Mutating a minibinder against a DUF3158 family protein

The target was a DUF3158 family protein from Gammaproteobacteria, possibly just one domain of it: MQQTAFQALQHSASLKGLLKPFKGNRELAQLAEQCEALEQGLLELAQGLLAQVRRPPFTLLPTRLIEQRTSAHTTFLRWQHIATRRMGVGVWAEMLRQDKTPEYLLQDLYEMELQRITLNMQISLIHSI

The starting design was an 83-residue minibinder: DDDDDDFATGIIALIEVITEIISEVIESFNEGSFDKDNMKKAFDRLTKGVVSKNSEVSSIAKAAKDPFNFFLDELADLKKIIQ

Predicted complex (target, then binder):
């Protein structure tokens, strides 16, 4: 499993250098453009994670990852149980404890949960700026 | 515009501090030393040190606290689940 959460953080740190201050109204407009580009890049990473969970072998699981819009009009990723439509980390945690979840997927599921948590936070942060 | 320069400088400084704190959280989580309450205190202390007299930068720092604390809560829950 690729560790996209750490790659997203590395990209944020690289963009930190690009956001160094410039004087005047032109610098403010550039800051806004860079924040929008970062947000769009984070949204693309979120789409990549959603696509990954929609492909085998993760299609064997009783849960899926979904995208919801928040009241702030941003993207928020959640686990959803397909049959019951229950949502949240409890759904993910129950999946880990069930005997029918293949053991070879457990590390990937852990990394996906880290990616989900980190992406949700980064998207919300950049949208607030 | 001096107000625009203060805002841009303050926002970039705020982004730098938050990015550093996020890196520390993830490193501590991977090393097993993660402590939610210590990270909440670090966020408050470090962001307070960089906010300027610009009220909009201060408001953004306050707004950033919610998603950051939610992130810490989710990591703490994940730690409990996998232990």
């Amino acid at each position: 499993m690729q560790q996209t959460a750490f790659q997203a953080l590395q990209h944020s740190a690289s963009l930190k250098g690009l956001l160094k201050p410039f004087k005047g109204n032109r610098e403010l407009a550039q800051l806004a453009e860079q924040c929008e580009a970062l947000e769009q890049g984070l949204l693309e990473l979120a789409q990549g994670l959603l696509a990954q969970v929609r492909r085998p072998p993760f299609t064997l699981l009783p849960t899926r990852l979904i995208e919801q819009r928040t009241s702030a009009h941003t993207t928020f990723l959640r686990w959803q149980h397909i049959a019951t439509r229950r949502m949240g980390v409890g759904v993910w945690a129950e999946m880990l404890r069930q005997d029918k979840t293949p053991e070879y997927l457990l590390q990937d599921l852990y990394e996906m949960e880290l990616q989900r948590i980190t992406l949700n936070m980064q998207i919300s942060l950049i949208h607030s700026i | 515009d001096d107000d625009d320069d203060d805002f841009a400088t303050g926002i970039i400084a705020l982004i730098e501090v938050i990015t550093e704190i996020i890196s520390e959280v993830i490193e501590s989580f991977n090393e097993g030393s993660f402590d939610k309450d210590n990270m909440k205190k670090a966020f408050d202390r470090l962001t307070k040190g960089v906010v300027s007299k610009n009220s909009e930068v201060s408001s953004i720092a306050k707004a950033a606290k919610d998603p950051f604390n939610f992130f810490l809560d989710e990591l703490a829950d994940l730690k409990k689940i996998i232990q």

The site was mostly helical and rich in hydrophobic side chains. The binder's first helix lay along target residues F6, L19, L28, L31, M121 and I129. Its third helix followed the target's Y110 to I129 stretch and also reached target F76, W92 and A93.

All structures and effects described here came from computation, with no experiments behind them. Every mutation was in the binder, and each variant was built on and compared with the template, meaning the best design up to that point.

Variant 1 swapped in I22V, F29L and E74Y, and ended up a weaker binder in the prediction. In the first helix, the shorter V22 only grazed target M121, while L29 stayed against target L114. In the third, Y74 hydrogen-bonded to target E113 and reached V89, but gave up the glutamate's salt bridge with target R116. Either the lost charge pair or the thinner packing could have been responsible.

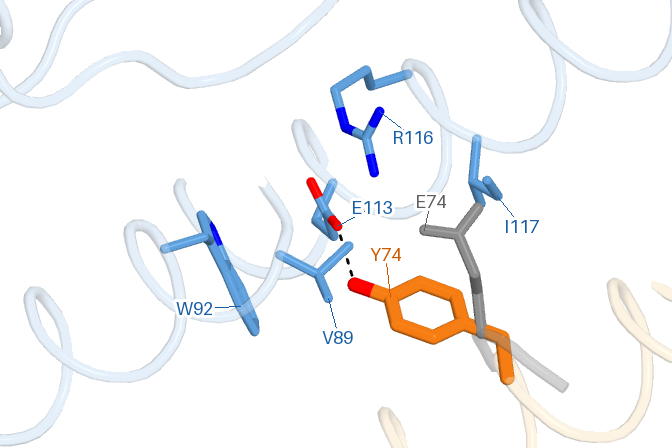
E74Y with target V89, E113, R116 and I117, showing the old side chain in gray, the new one in orange and target residues in blue. Here and below, any dashes link polar atoms that lie close in one sampled model; the description keeps to bonds found in a majority of the models.

In variant 2, F71L weakened predicted binding. The phenylalanine, in the third helix, had rested on target I117, T118 and M121. Leucine kept I117 and M121 but traded T118 for F76 and N120, and the binder's nearby P67 and F70 lost their contacts. The broad ring may have helped seat this whole stretch of helix.

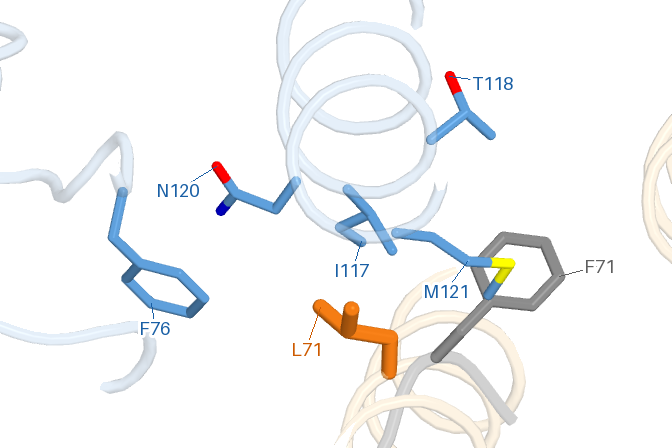
F71L with target F76, I117, T118, N120 and M121.

Variant 3 carried E74P, L75I and L78F, and predicted binding fell sharply. P74 could not form the salt bridge with target R116, I75 added target L114, and F78 kept most of the leucine's partners except target I117. The binder also shifted on the target. Proline lacks the backbone NH needed for a helical hydrogen bond, making it a plausible culprit, though it was not tested alone.

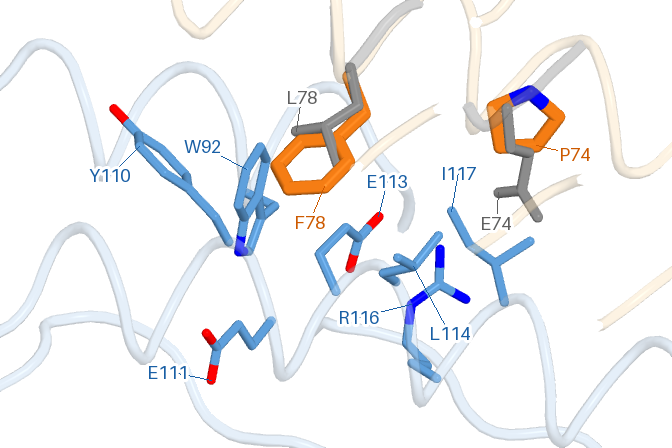
L78F and E74P with target W92, Y110, E113, L114, R116 and I117.

In variant 4, the L14F change seemed to help predicted binding. L14, in the first helix, had made no consistent contact, whereas the longer phenylalanine reached target I129, perhaps covering more of that hydrophobic side chain. A hydrogen bond also appeared between binder N30 and target Y110. This variant became the template.

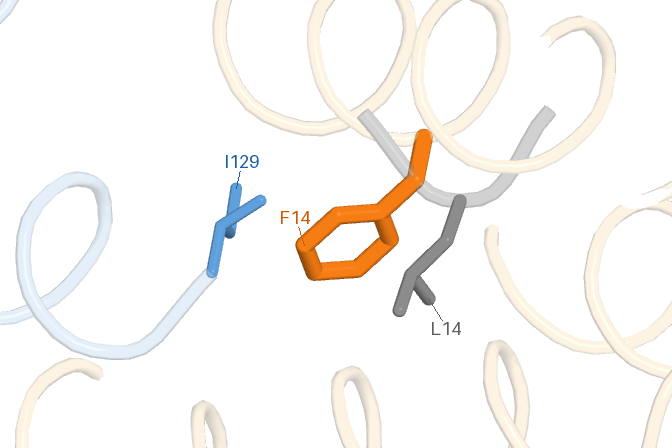
L14F with target I129.

In variant 5, I18T was expected to weaken binding. I18, a turn further along the first helix, had leaned on target L125, which the smaller, more polar threonine only brushed. Binder F14 picked up L125, but that apparently did not compensate, and the template was kept.

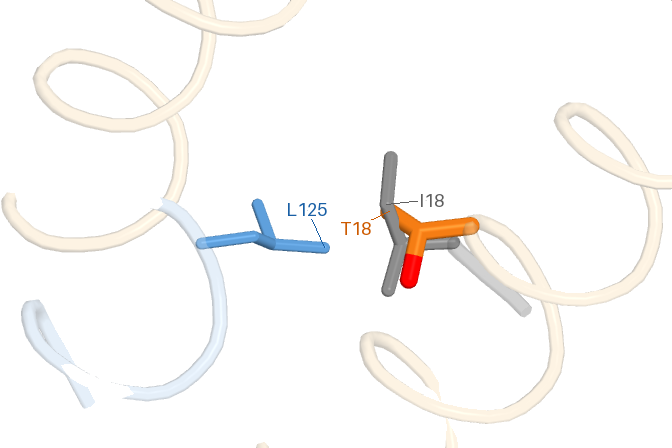
I18T with target L125.

With T19L, variant 6 was modelled to bind much more loosely. The threonine had been in faint contact with target L9, and the leucine pressed against target S12 instead. The binder moved, and its I11 and F71 lost target L31 and T118, respectively. This spot on the first helix may have had too little room for leucine.

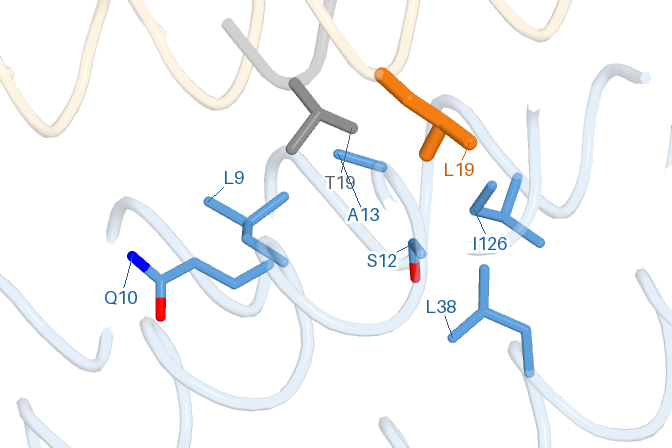
T19L with target L9, Q10, S12 and A13.

Variant 7 swapped in I81D and came out as a weaker predicted binder. I81, near the end of the third helix, had sat against target W92 and A93, and aspartate hardly reached either. A short, charged side chain is a poor partner for an indole ring and a methyl group, which probably explained the loss.

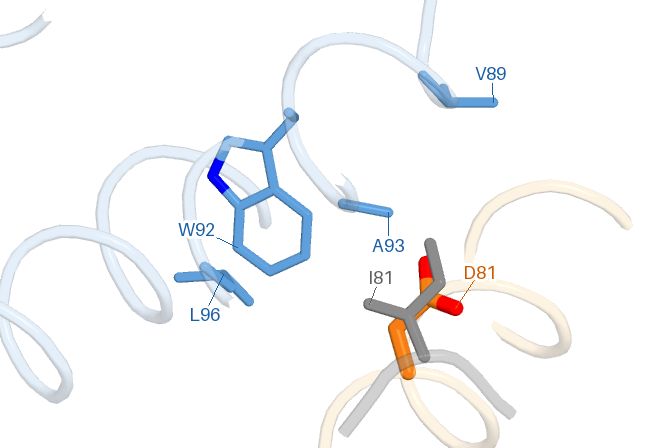
I81D with target V89, W92, A93 and L96.

In variant 8, P67R, F70Y and I82L together weakened predicted binding. All three lay in the third helix. R67 hydrogen-bonded to target S124 and reached S128, but left the proline's hydrophobic partner, target L125. Y70 no longer held target F76, while L82 stayed on target Y110. Polar gains may not have paid for the nonpolar losses, though no single mutation could be blamed.

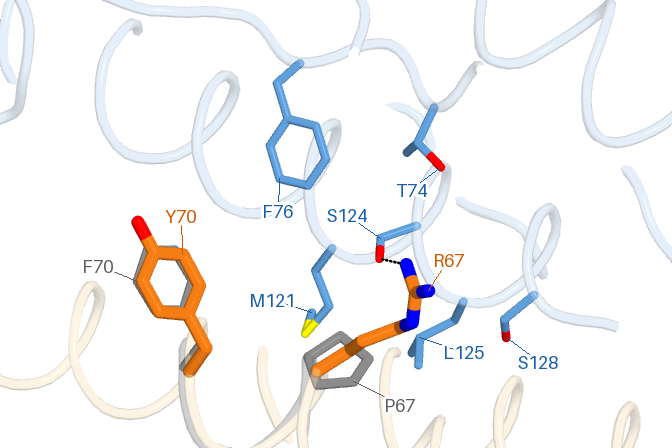
P67R and F70Y with target F76, S124, L125 and S128.

Variant 9 introduced A64E, and binding was tentatively predicted to drop. The alanine had only skimmed target L125, while glutamate lay against it and hydrogen-bonded to target S128. Further along the third helix, however, binder F70 lost target F76 and binder F71 lost target T118. Those losses, or the cost of partly burying a charge, may have outweighed the new bond.

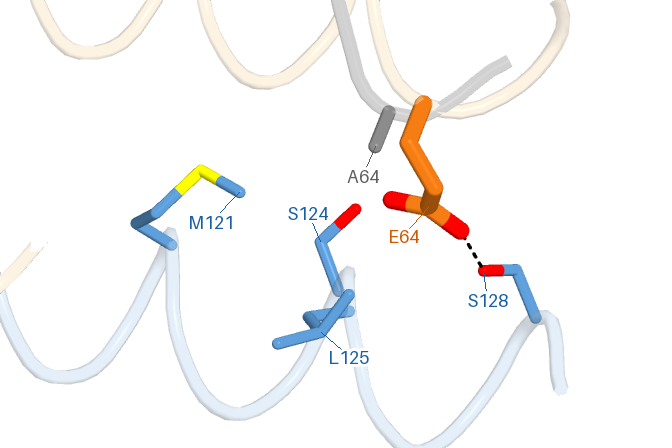
A64E with target M121, S124, L125 and S128.

Variant 10 combined F14L, N30I and F70N, which seemed to do little to predicted binding. L14 lost target I129, I30 exchanged the hydrogen bond to target Y110 for a glancing touch on L114, and N70 let go of target F76. Binder I12 gained target F22, but the contacts did not really explain the tie. It suggested that F14 and F70 were not indispensable. The template stayed, with F14 in place.

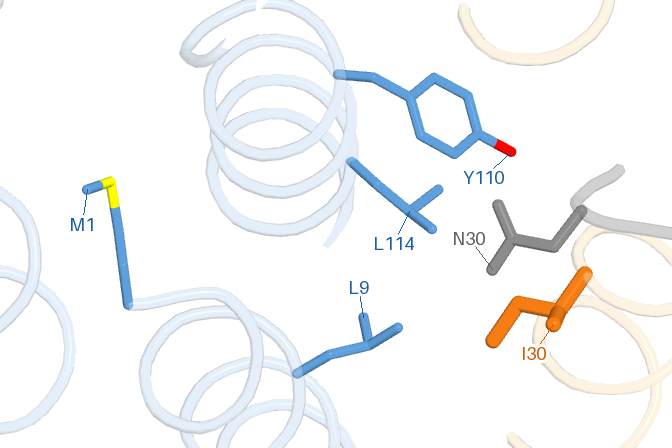
N30I with target M1, L9, Y110 and L114.

In variant 11, E20D, D35S and L78F were expected to improve binding. E20 had no consistent contact in this template, and D20 only grazed target K16. Position 35, in a loop, had no steady partner before or after. F78 kept the leucine's contacts with target W92, Y110 and E113 and traded target I117 for L114, while binder I26 and N30 gained target L9 and F6.

A phenyl ring among aromatic neighbours was an appealing explanation, but the mutations were not separated, and L78F had also been part of the much weaker variant 3. All three were carried into the new template.

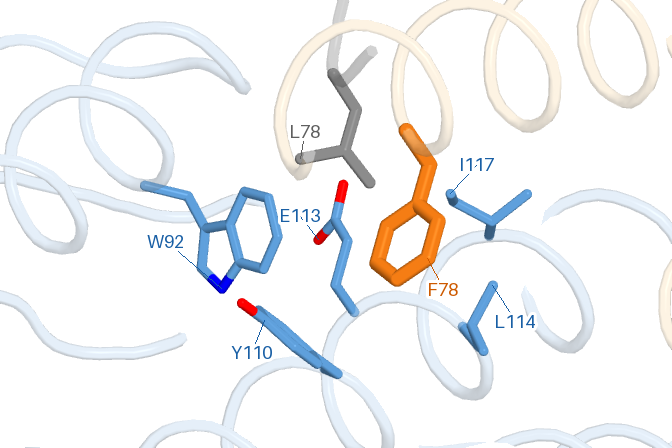
L78F with target W92, Y110, E113, L114 and I117.

Variant 12 tried I18T on this new template and was predicted to bind about as tightly as it did. Here I18 had only brushed target L125, and threonine settled against it as the binder shifted position. The isoleucine may have had less to lose than in variant 5. With no gain, the mutation was not kept.

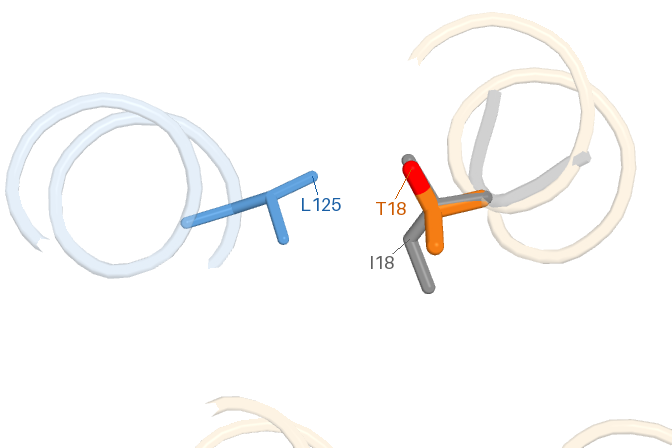
I18T with target L125, with the old binder overlaid on the new pose.

Variant 13 swapped in I12T, I60L and P67L, and ended up weaker in the model. T12 largely withdrew from target L31, which the isoleucine had covered. L60 made firmer contact with target I129, and L67 kept target S124 and L125. Binder F71 also came away from target I117 and T118. Lost hydrophobic contact on both helices was a likely cause, though the mutations' shares were unclear.

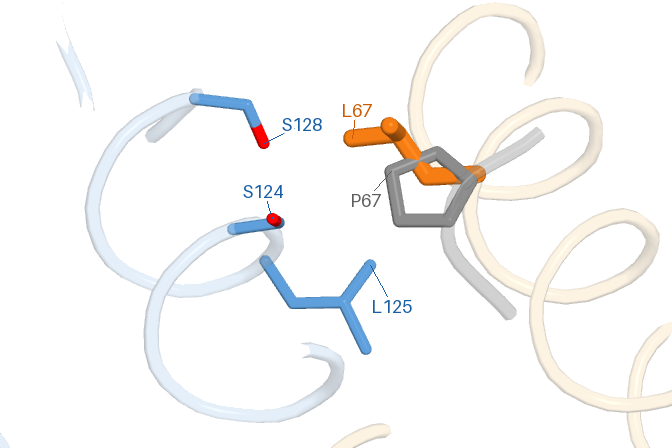
P67L with target S124, L125 and S128.

In variant 14, F78V weakened predicted binding. Valine still met target W92 and Y110 but fell short of E113 and L114, and nothing changed elsewhere. That pointed to a pocket needing a large side chain, although it did not settle whether phenylalanine beat the original leucine.

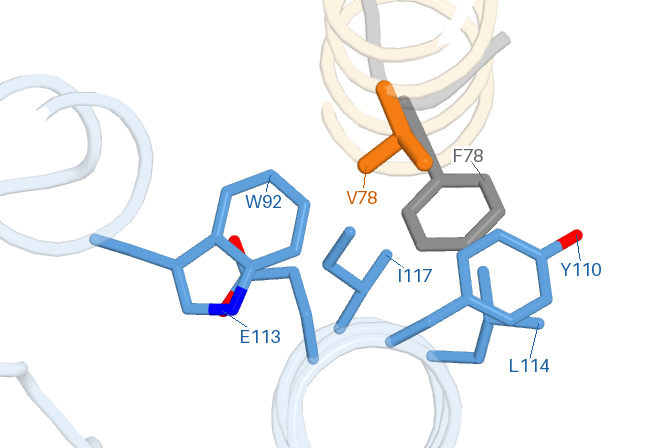
F78V with target W92, Y110, E113, L114 and I117.

Variant 15 tested P67L alone, and predicted binding was reduced. Leucine touched target S124 and L125 just as proline had, so the local contacts offered no explanation. As in variant 13, binder F71 lost target I117. The compact proline may have set the helix's shape or spacing in a way that longer side chains did not.

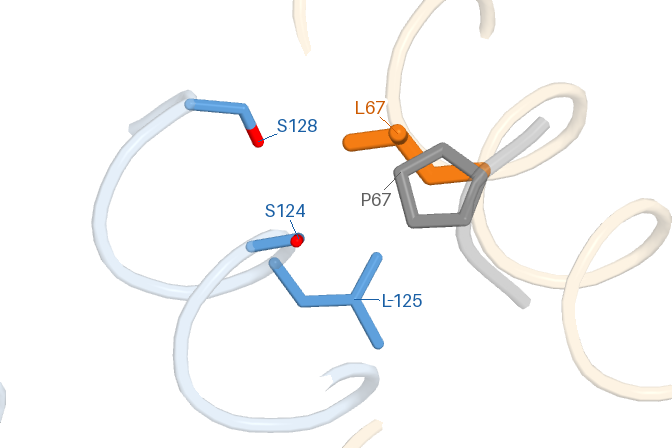
P67L with target S124, L125 and S128.

Variant 16 brought together I12T, T19L and A64V, which seemed to hurt predicted binding badly. T12 again retreated from target L31, and V64 met target S128. L19 kept the threonine's contact in this template, target K16, and added target S12, while binder I15 lost target L19. The large drop echoed T19L alone and fitted crowding at that position, though the other mutations may have contributed.

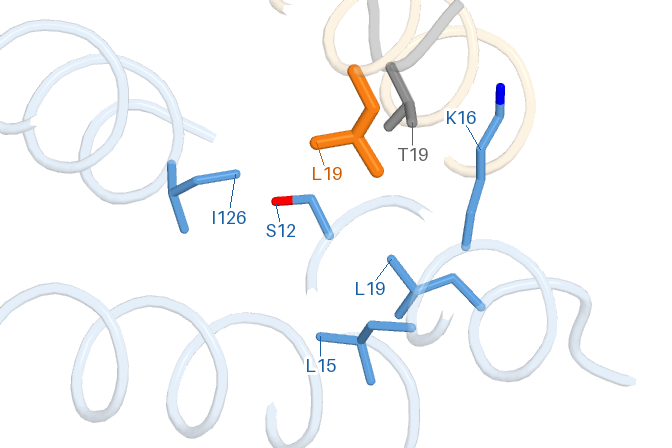
T19L with target S12, L15, K16 and L19.

In variant 17, N30V was expected to leave binding about as it was. Valine rested against target F6 just as asparagine had, and the only loss was binder I26's contact with target L9. This end of the first helix appeared to accept polar and nonpolar side chains alike. The template kept N30.

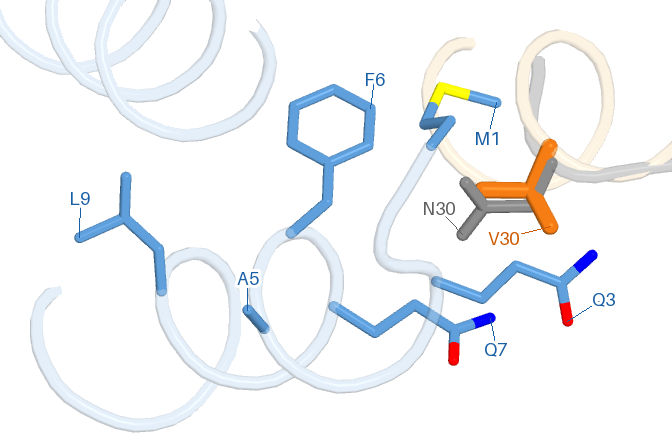
N30V with target Q3, A5, F6, Q7 and L9.

With I81S, variant 18 was modelled to bind more loosely. Serine gave up the isoleucine's hold on target W92 and A93 and formed a backbone hydrogen bond with target R97. Since serine is uncharged, the earlier cost of aspartate probably involved lost hydrophobic bulk as well as any effect of charge.

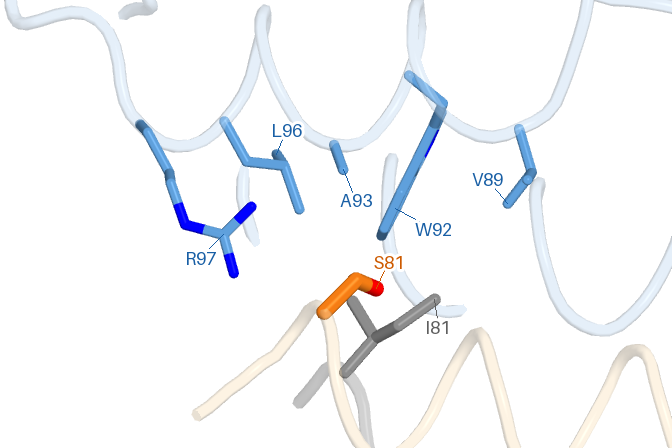
I81S with target W92, A93, L96 and R97.

Variant 19 swapped in I81V and also came out a weaker predicted binder. Valine still touched target W92 and A93, though binder N30 lost target F6. With one carbon fewer than isoleucine, it presumably covered the patch less fully, in line with the other replacements here.

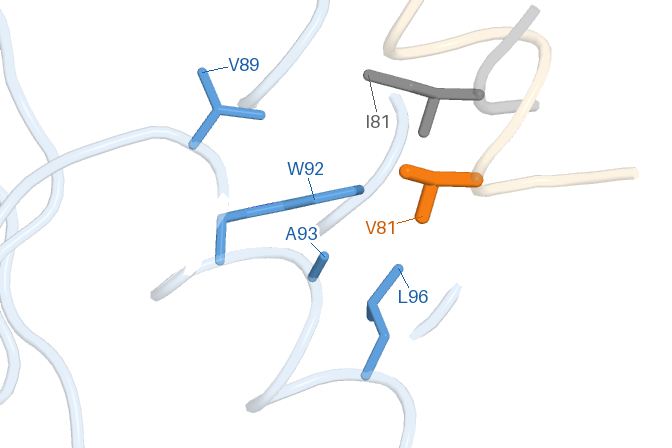
I81V with target V89, W92, A93 and L96.

The best design overall was variant 11, carrying L14F, E20D, D35S and L78F. It was predicted to bind far better than the starting design, with a confidently modelled interface, although F14's contact with target I129 was no longer among its firm ones.

Its sequence was: DDDDDDFATGIIAFIEVITDIISEVIESFNEGSFSKDNMKKAFDRLTKGVVSKNSEVSSIAKAAKDPFNFFLDELADFKKIIQ

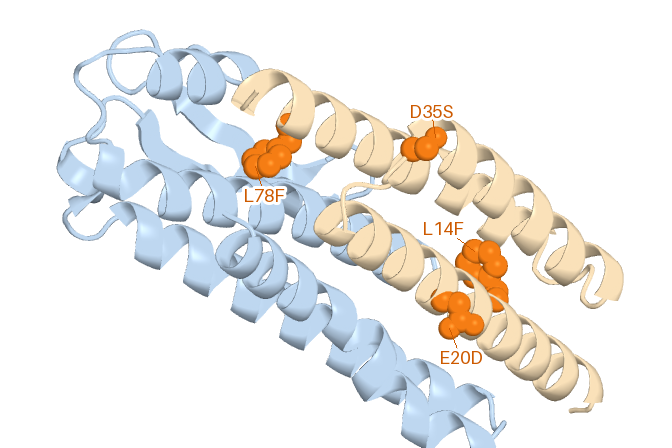
The final complex, with the target in pale blue, the binder in pale orange and side chains that differ from the start as orange spheres.

For this target, the predictions favored two helices with closely fitted hydrophobic faces. The clearest preferences lay on the binder's third helix: proline at 67 against target S124 and L125, phenylalanine at 71 over target I117, T118 and M121, a large hydrophobic residue at 78 among target W92, Y110 and L114, and isoleucine at 81 against target W92 and A93. Keeping binder E74 paired with target R116 also looked sensible, though it was only ever changed alongside other residues.

On the binder's first helix, the predictions favored a small residue such as threonine at 19 and, less firmly, phenylalanine at 14. The best design also used F7, I11, I12, I15 and I22 to cover target L28, L31, L19, I129 and M121. Binder position 30 looked tolerant, and position 18 depended on the template.

The predictions argued against leucine at binder positions 19, 67 and 71, glutamate at 64, smaller or polar residues at 81, valine at 78 and, probably, proline at 74. They gave little reason to trade hydrophobic fit for a hydrogen bond, since the variants that gained one at 64, 67, 74 or 81 were all predicted to bind more weakly.